The target is a bacterial VOC family protein.

Target sequence: MIDHVGLDVRDYQKSLAFYRKALAPLDYELIVEIQGWAGFGRGGVPTFWIRGGRQTSQAVHIALRAKSREQVGAFHAAALAAGGRDNGEPGPRPHEHDYGAFVEDPDGHNIEAVCGEPA

Starting minibinder sequence: EPVTTVEASAKFFKGGELYEAFAIRTRRGFLWLAIFNKSRDNELVAAIRLSKKEFEKLKKILEAQ

Co-folded model of the target and the binder:
Amino acid sequence: MIDHVGLDVRDYQKSLAFYRKALAPLDYELIVEIQGWAGFGRGGVPTFWIRGGRQTSQAVHIALRAKSREQVGAFHAAALAAGGRDNGEPGPRPHEHDYGAFVEDPDGHNIEAVCGEPA
Amino acid sequence: EPVTTVEASAKFFKGGELYEAFAIRTRRGFLWLAIFNKSRDNELVAAIRLSKKEFEKLKKILEAQ
């Protein structure tokens, strides 16, 4: 199990605003901002971190577990409304045996919400 | 209201590198020790949740620096 992740972003305020909206349907909230870092998580514990002022050479892919297909759809809608770029509409992912949706964040990071549903 | 309140901080050297420790209160009233390595691009070294007693002790230590 991964304890937490840290993600470099170019524009801290832009990405902060994006993630506050995009992750809300997955029950994440902004928990802490300190020293150029922002930590998001559930239950007061930050597990998804961003750090501004840095450019990575390559985008990364991160999948966050959702509790339901409804949350996957709500994530996709909220992330697009927050200025993300569509990278995969909510739907079955037969190759992965999951239901998921993908949105690119302001830096091109591929963010997925996924729930495990039997075929 | 700010998401995070810094109640005390102090800098210190360890092994030739500069660190900064923070006593912070965050969303839902949780209390933390956060440590950053200022010499390594402000890398987050630790975020440790504290009890109220531990936090007050930490604040006194940091304020004495």

All structures and binding changes described here are computed predictions, not measurements.

The starting design is the first template, and the first variant makes the substitutions T4I and K11P. Binder T4 hydrogen-bonds to the backbone of target E33, while binder K11 has no stable contact. In the prediction, the pair seems to diminish affinity. The model cannot place this variant reliably, so contacts offer no explanation, and neither substitution is kept.

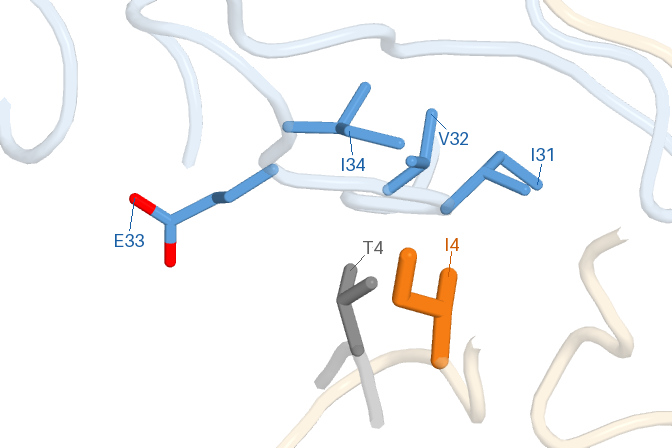
T4I near target V32, E33 and I34, with the old side chain gray, the new one orange and target residues blue. Here and below, any dashes link polar atoms that lie close in one sampled model; the text counts only contacts that most of the models share.

R27M changes a loop residue lying against target E29 and I31, and F36G removes a ring that meets target I34, Q35 and W37. The variant is predicted to bind the target far worse. No dependable binding geometry emerges. Glycine may leave a cavity and loosen its strand, though R27M could contribute.

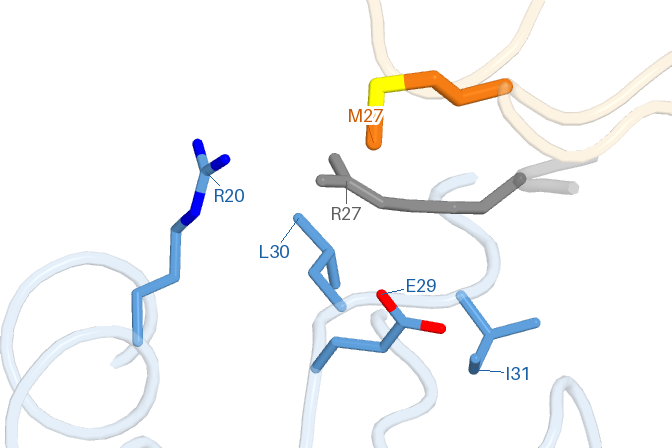
R27M beside target R20, E29 and I31.

N42F and E43D alter the binder's fourth strand, where N42 hydrogen-bonds with target Q35 and W37, and E43 only grazes target W37 and R51. According to the prediction, this variant binds worse than the template. Its placement is uncertain, but phenylalanine cannot supply asparagine's side-chain hydrogen bond, a plausible cost.

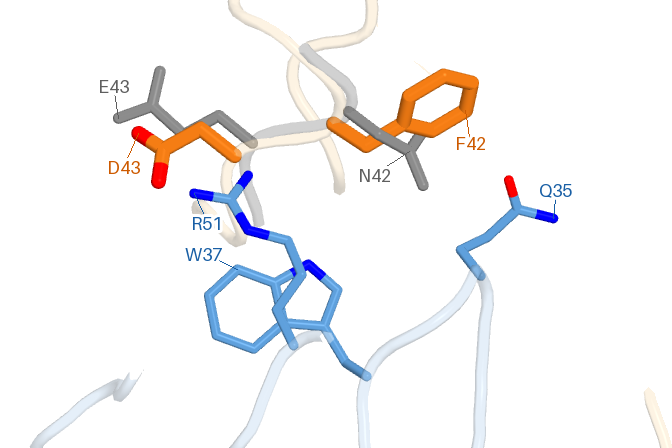
N42F and E43D with target Q35, W37 and R51.

F36Y adds a hydroxyl to the ring facing target I34, Q35 and W37, while K38R replaces a hydrogen-bond partner of target Q35. Together they seem to diminish predicted affinity sharply. The model settles on no clear complex. Both substitutions are conservative but add bulk, so space here may be tight.

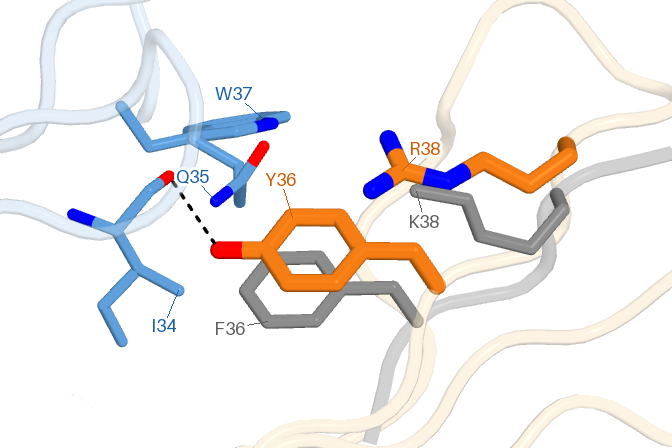
F36Y and K38R with target I34, Q35 and W37.

F36L puts leucine on that same patch, and R28M replaces a loop arginine that forms a salt bridge with target E29. The variant is expected to bind the target worse. Binder L36 reaches only target Q35, and M28 just brushes target E29 and I31. Losing both the ring's coverage and the charge pair probably accounts for the decline.

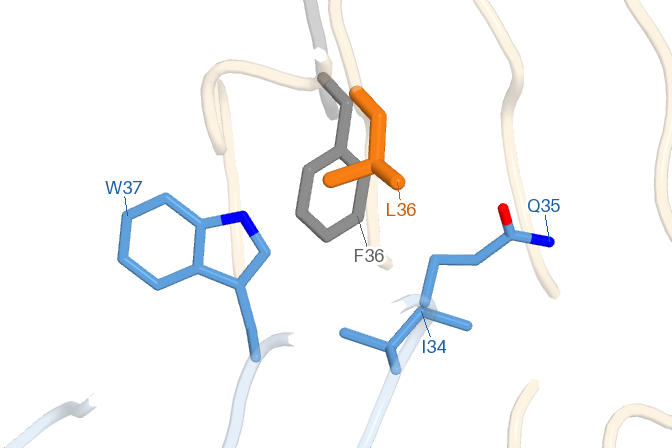
F36L facing target I34, Q35 and W37.

T4S trims the residue bonded to the backbone of target E33, and R27K changes the one alongside target E29 and I31. The prediction has this variant binding worse than the template. Serine keeps the hydrogen bond, but binder K27 makes no lasting contact and neighbouring T26 loses target I31 and V32, suggesting a loosened loop.

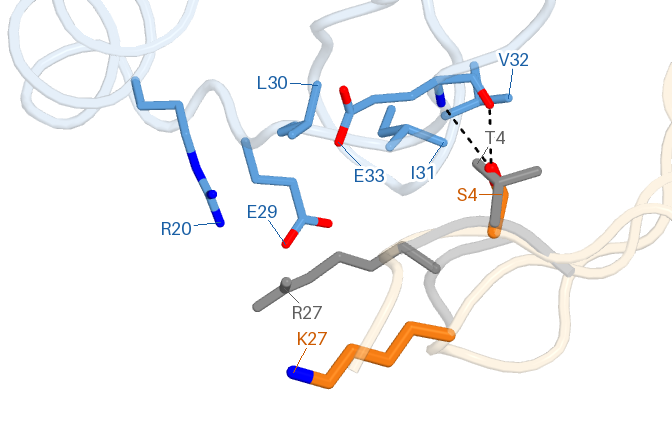
T4S and R27K along target E29 to E33.

V6L changes a residue at the fringe of target I34, and D41Y replaces the salt-bridge partner of target R54. These substitutions seem to leave modelled affinity intact, and the template stays. Binder L6 has no stable contact, while Y41 rests against target G53 and R54 and hydrogen-bonds to the G53 backbone, perhaps offsetting the lost salt bridge.

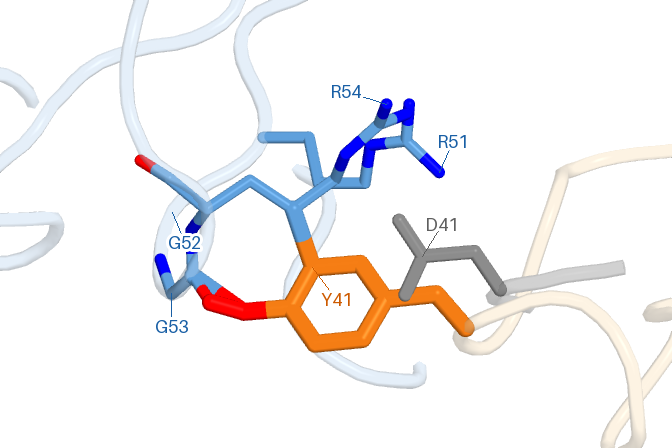
D41Y beside target R51, G53 and R54.

F22W and I24M sit in the binder's second strand, where both original residues touch target I34 and F22 also meets target Q35. The variant is computed to bind the target far worse. No trustworthy arrangement is found. Tryptophan may be too large here, although its effect cannot be separated from methionine's.

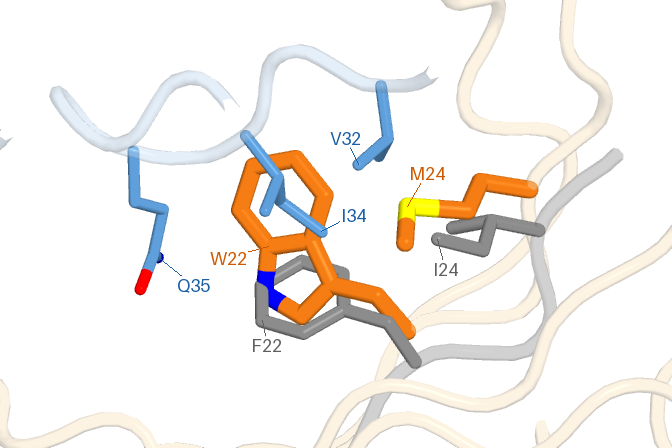
F22W and I24M near target V32, I34 and Q35.

W32F shrinks a third-strand ring resting on target P46, and A47F enlarges a fourth-strand residue with no consistent contact. According to the prediction, this variant binds better than the template. Binder F32 touches target I31 and P46, and F47 reaches target V32, P46 and W49. Covering this hydrophobic patch is the likely benefit, though neither substitution is tested alone. Both enter the new template.

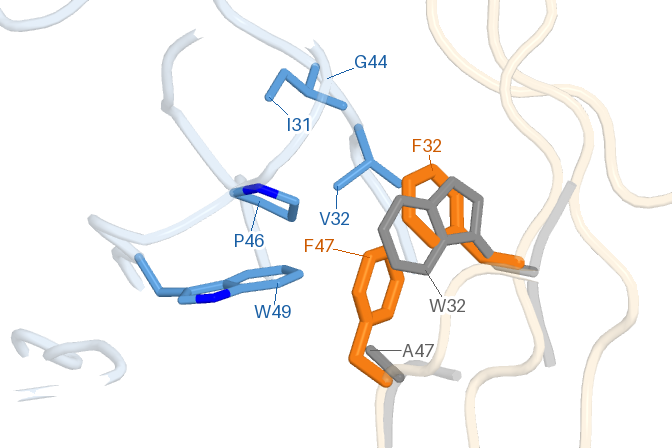
W32F and A47F with target I31, V32, P46 and W49.

R28V replaces the salt-bridge partner of target E29, and F47V shortens the side chain spanning target V32, P46 and W49. The pair seems to diminish computed affinity. Binder V28 makes no sustained contact and V47 retains only target W49, consistent with a need for reach at one or both positions.

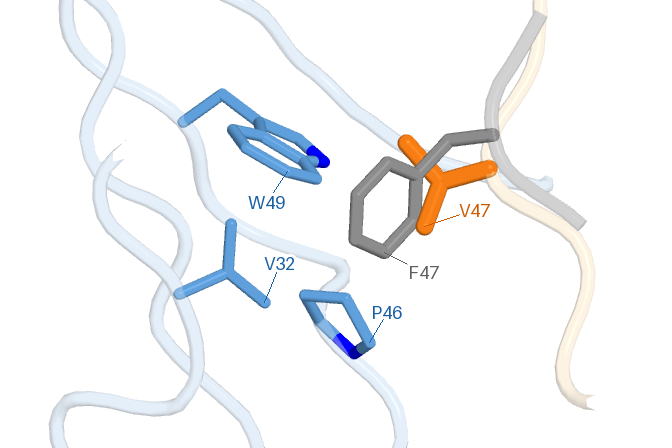
F47V facing target V32, P46 and W49.

T26E introduces a charge where threonine touches target I31, and R49S shortens a residue that skims target G43 and G44. The variant is predicted to bind the target worse. Binder E26 still meets target I31, but S49 is disengaged and binder F32 loses target P46. A carboxylate probably suits the nonpolar isoleucine poorly.

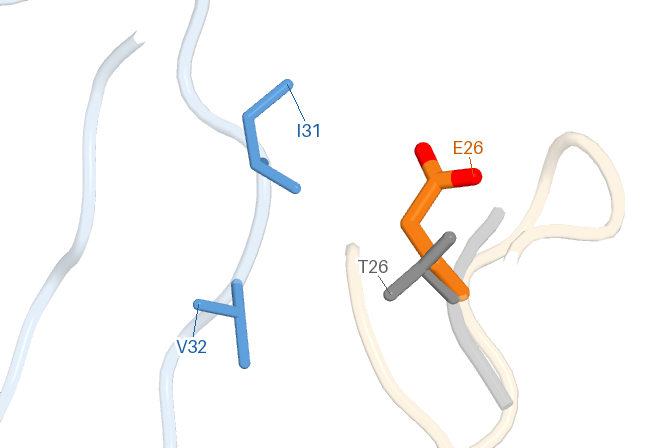
T26E beside target I31 and V32.

F32Y adds a hydroxyl to the ring on target I31 and P46, while D41A removes the charge paired with target R54. According to the prediction, this variant binds about as well as the template, which is retained. Binder Y32 trades its packing for a hydrogen bond to the backbone of target G44, and A41 keeps a backbone bond to target R51. The salt bridge appears dispensable.

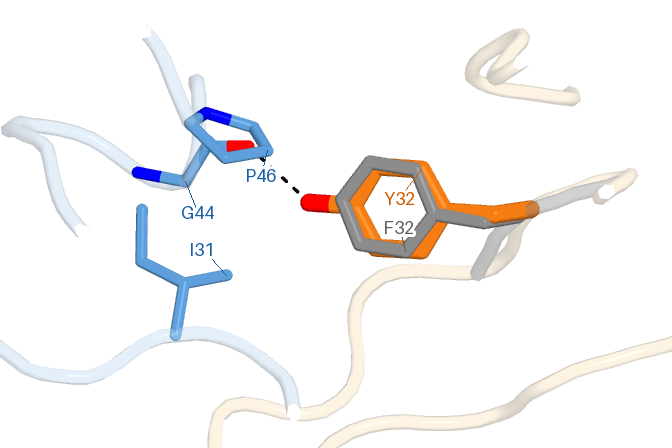
F32Y with target I31, G44 and P46.

V3F enlarges a residue lying on target L30 and V32, and E43Q neutralizes one at the edge of target W37 and R51. They seem to leave predicted affinity intact and are not carried forward. Binder F3 adds target I31, while Q43 stays peripheral. There appears to be room for a ring at position 3, without clear reward.

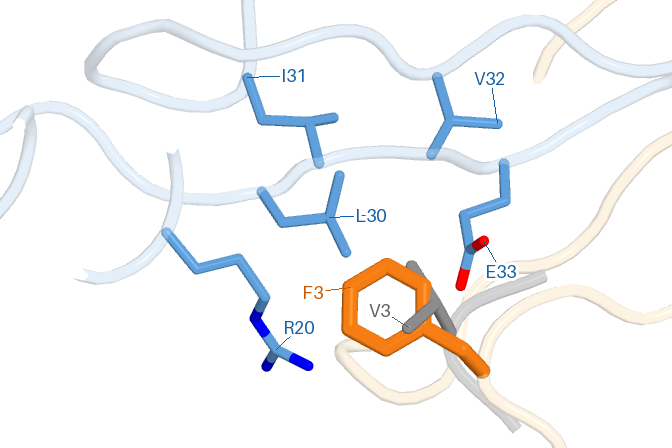
V3F along target L30, I31 and V32.

T4I returns, now with E43L. In the template, T4 touches target V32 and hydrogen-bonds to the backbone of target E33, while E43 grazes target W37 and R51. The variant is predicted to bind the target better, and it becomes the template. Binder I4 gives up the hydrogen bond and lies against target V32 and I34, while binder V3 gains target I31 and E33. Binder L43 remains marginal, and N42 loses its bond to target Q35. Added hydrophobic contact may outweigh the lost bonds, but T4I fared worse with K11P in the starting design, so any benefit may depend on context.

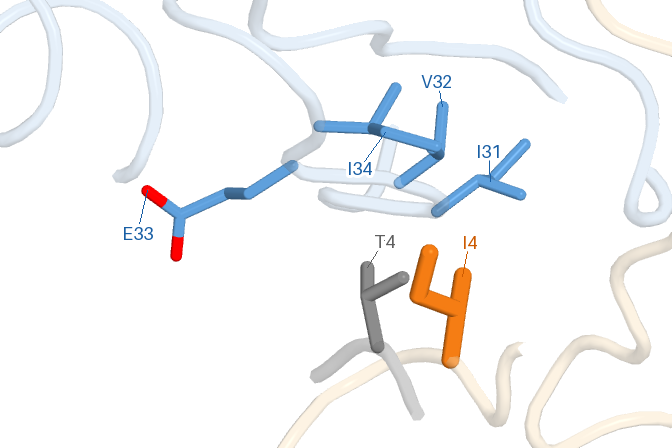
T4I alongside target V32, E33 and I34.

I4M changes the residue on target V32 and I34, and F22R replaces the ring on target I34 and Q35. According to the prediction, this variant binds far worse than the template. Both new side chains keep the same partners, so contacts explain little. One possibility is that arginine's charge is costly to bury against target I34.

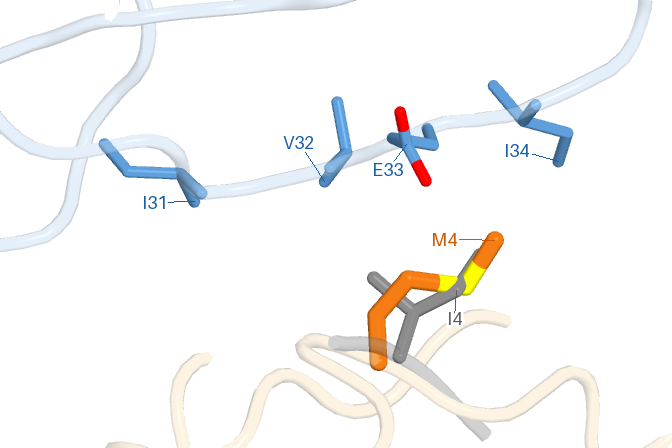
I4M near target V32, E33 and I34.

K11P alters a first-strand residue with no regular contact, and R49L one that scarcely reaches target V45. In the model, the pair seems to leave affinity intact, and the template is unchanged. Neither new residue engages the target steadily, which may explain the tolerance. Proline often disrupts strands, yet appears acceptable in this setting.

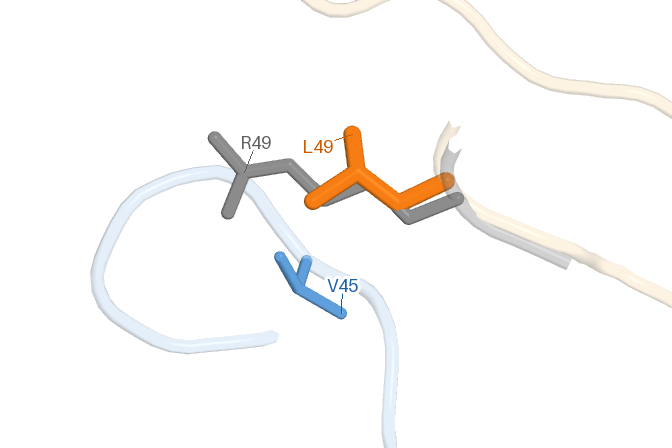
R49L near target V45.

V6M lengthens a residue that brushes target I34, and T26F places a ring where threonine meets target I31. The variant is expected to bind the target far worse. Both new residues contact those same partners, but binder V3 loses target L30, V32 and E33. The extra bulk may push the binder's N-terminal segment away.

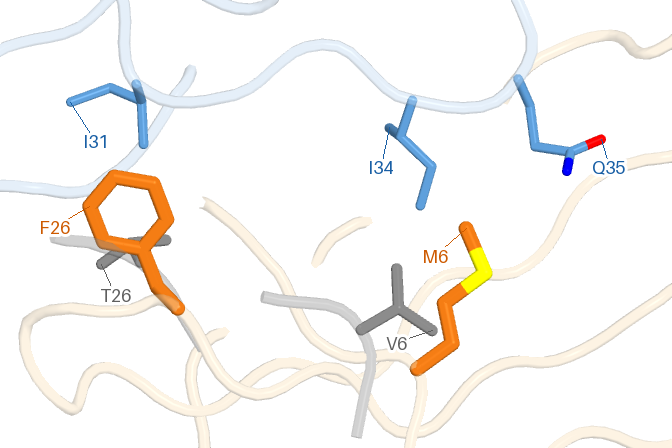
T26F and V6M with target I31, I34 and Q35.

V6I modifies the same light contact with target I34, and R28Q replaces the arginine paired with target E29. According to the prediction, this variant binds much like the template and does not replace it. Binder I6 stays peripheral, while Q28 hydrogen-bonds to target E29, suggesting that a neutral polar partner can stand in for the salt bridge.

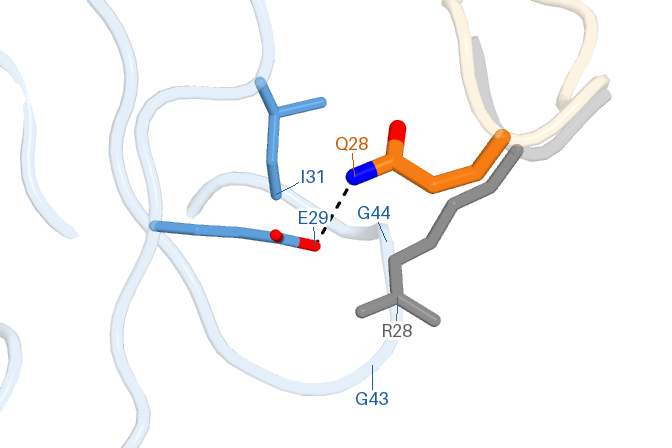
R28Q with target E29, I31 and G43.

The best design carries T4I, W32F, E43L and A47F. It is predicted to bind far better than the starting design, with a confidently modelled interface.

Final sequence: EPVITVEASAKFFKGGELYEAFAIRTRRGFLFLAIFNKSRDNLLVAFIRLSKKEFEKLKKILEAQ

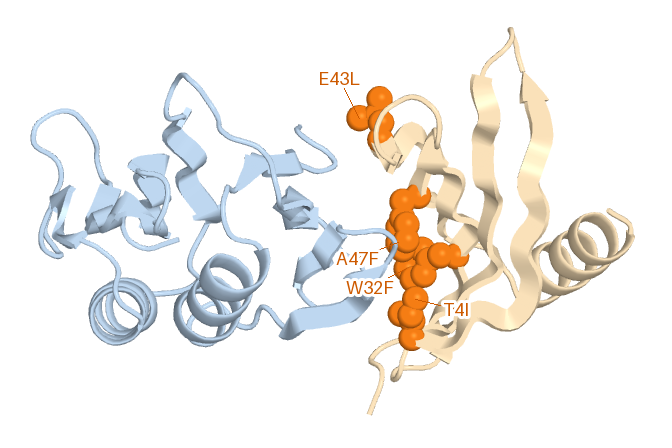
The final complex, with the target pale blue, the binder pale orange and side chains that differ from the start as orange spheres.

The predictions favor a binder that covers target I31, V32, I34, W37, P46 and W49 with well-fitted hydrophobic side chains. On the binder, that means V3 and I4 along the target strand, phenylalanine at positions 22 and 36 around target I34 and Q35, and L44 against the target's two tryptophans. Phenylalanines at binder positions 32 and 47 cover target P46, with tyrosine tolerated at 32.

Polar contacts complete the modelled interface. Binder position 28 suits arginine or glutamine facing target E29, and the best design retains K38 and N42, which hydrogen-bond to target Q35 and W37 respectively. Binder position 41 is more permissive.

Because substitutions come in pairs, the warnings are tentative. The predictions argue against replacing binder F22 or F36, even with another aromatic residue, and against shrinking F47. They also disfavor charge or bulk at binder position 26, a nonpolar residue at 28, and replacement of R27 or N42.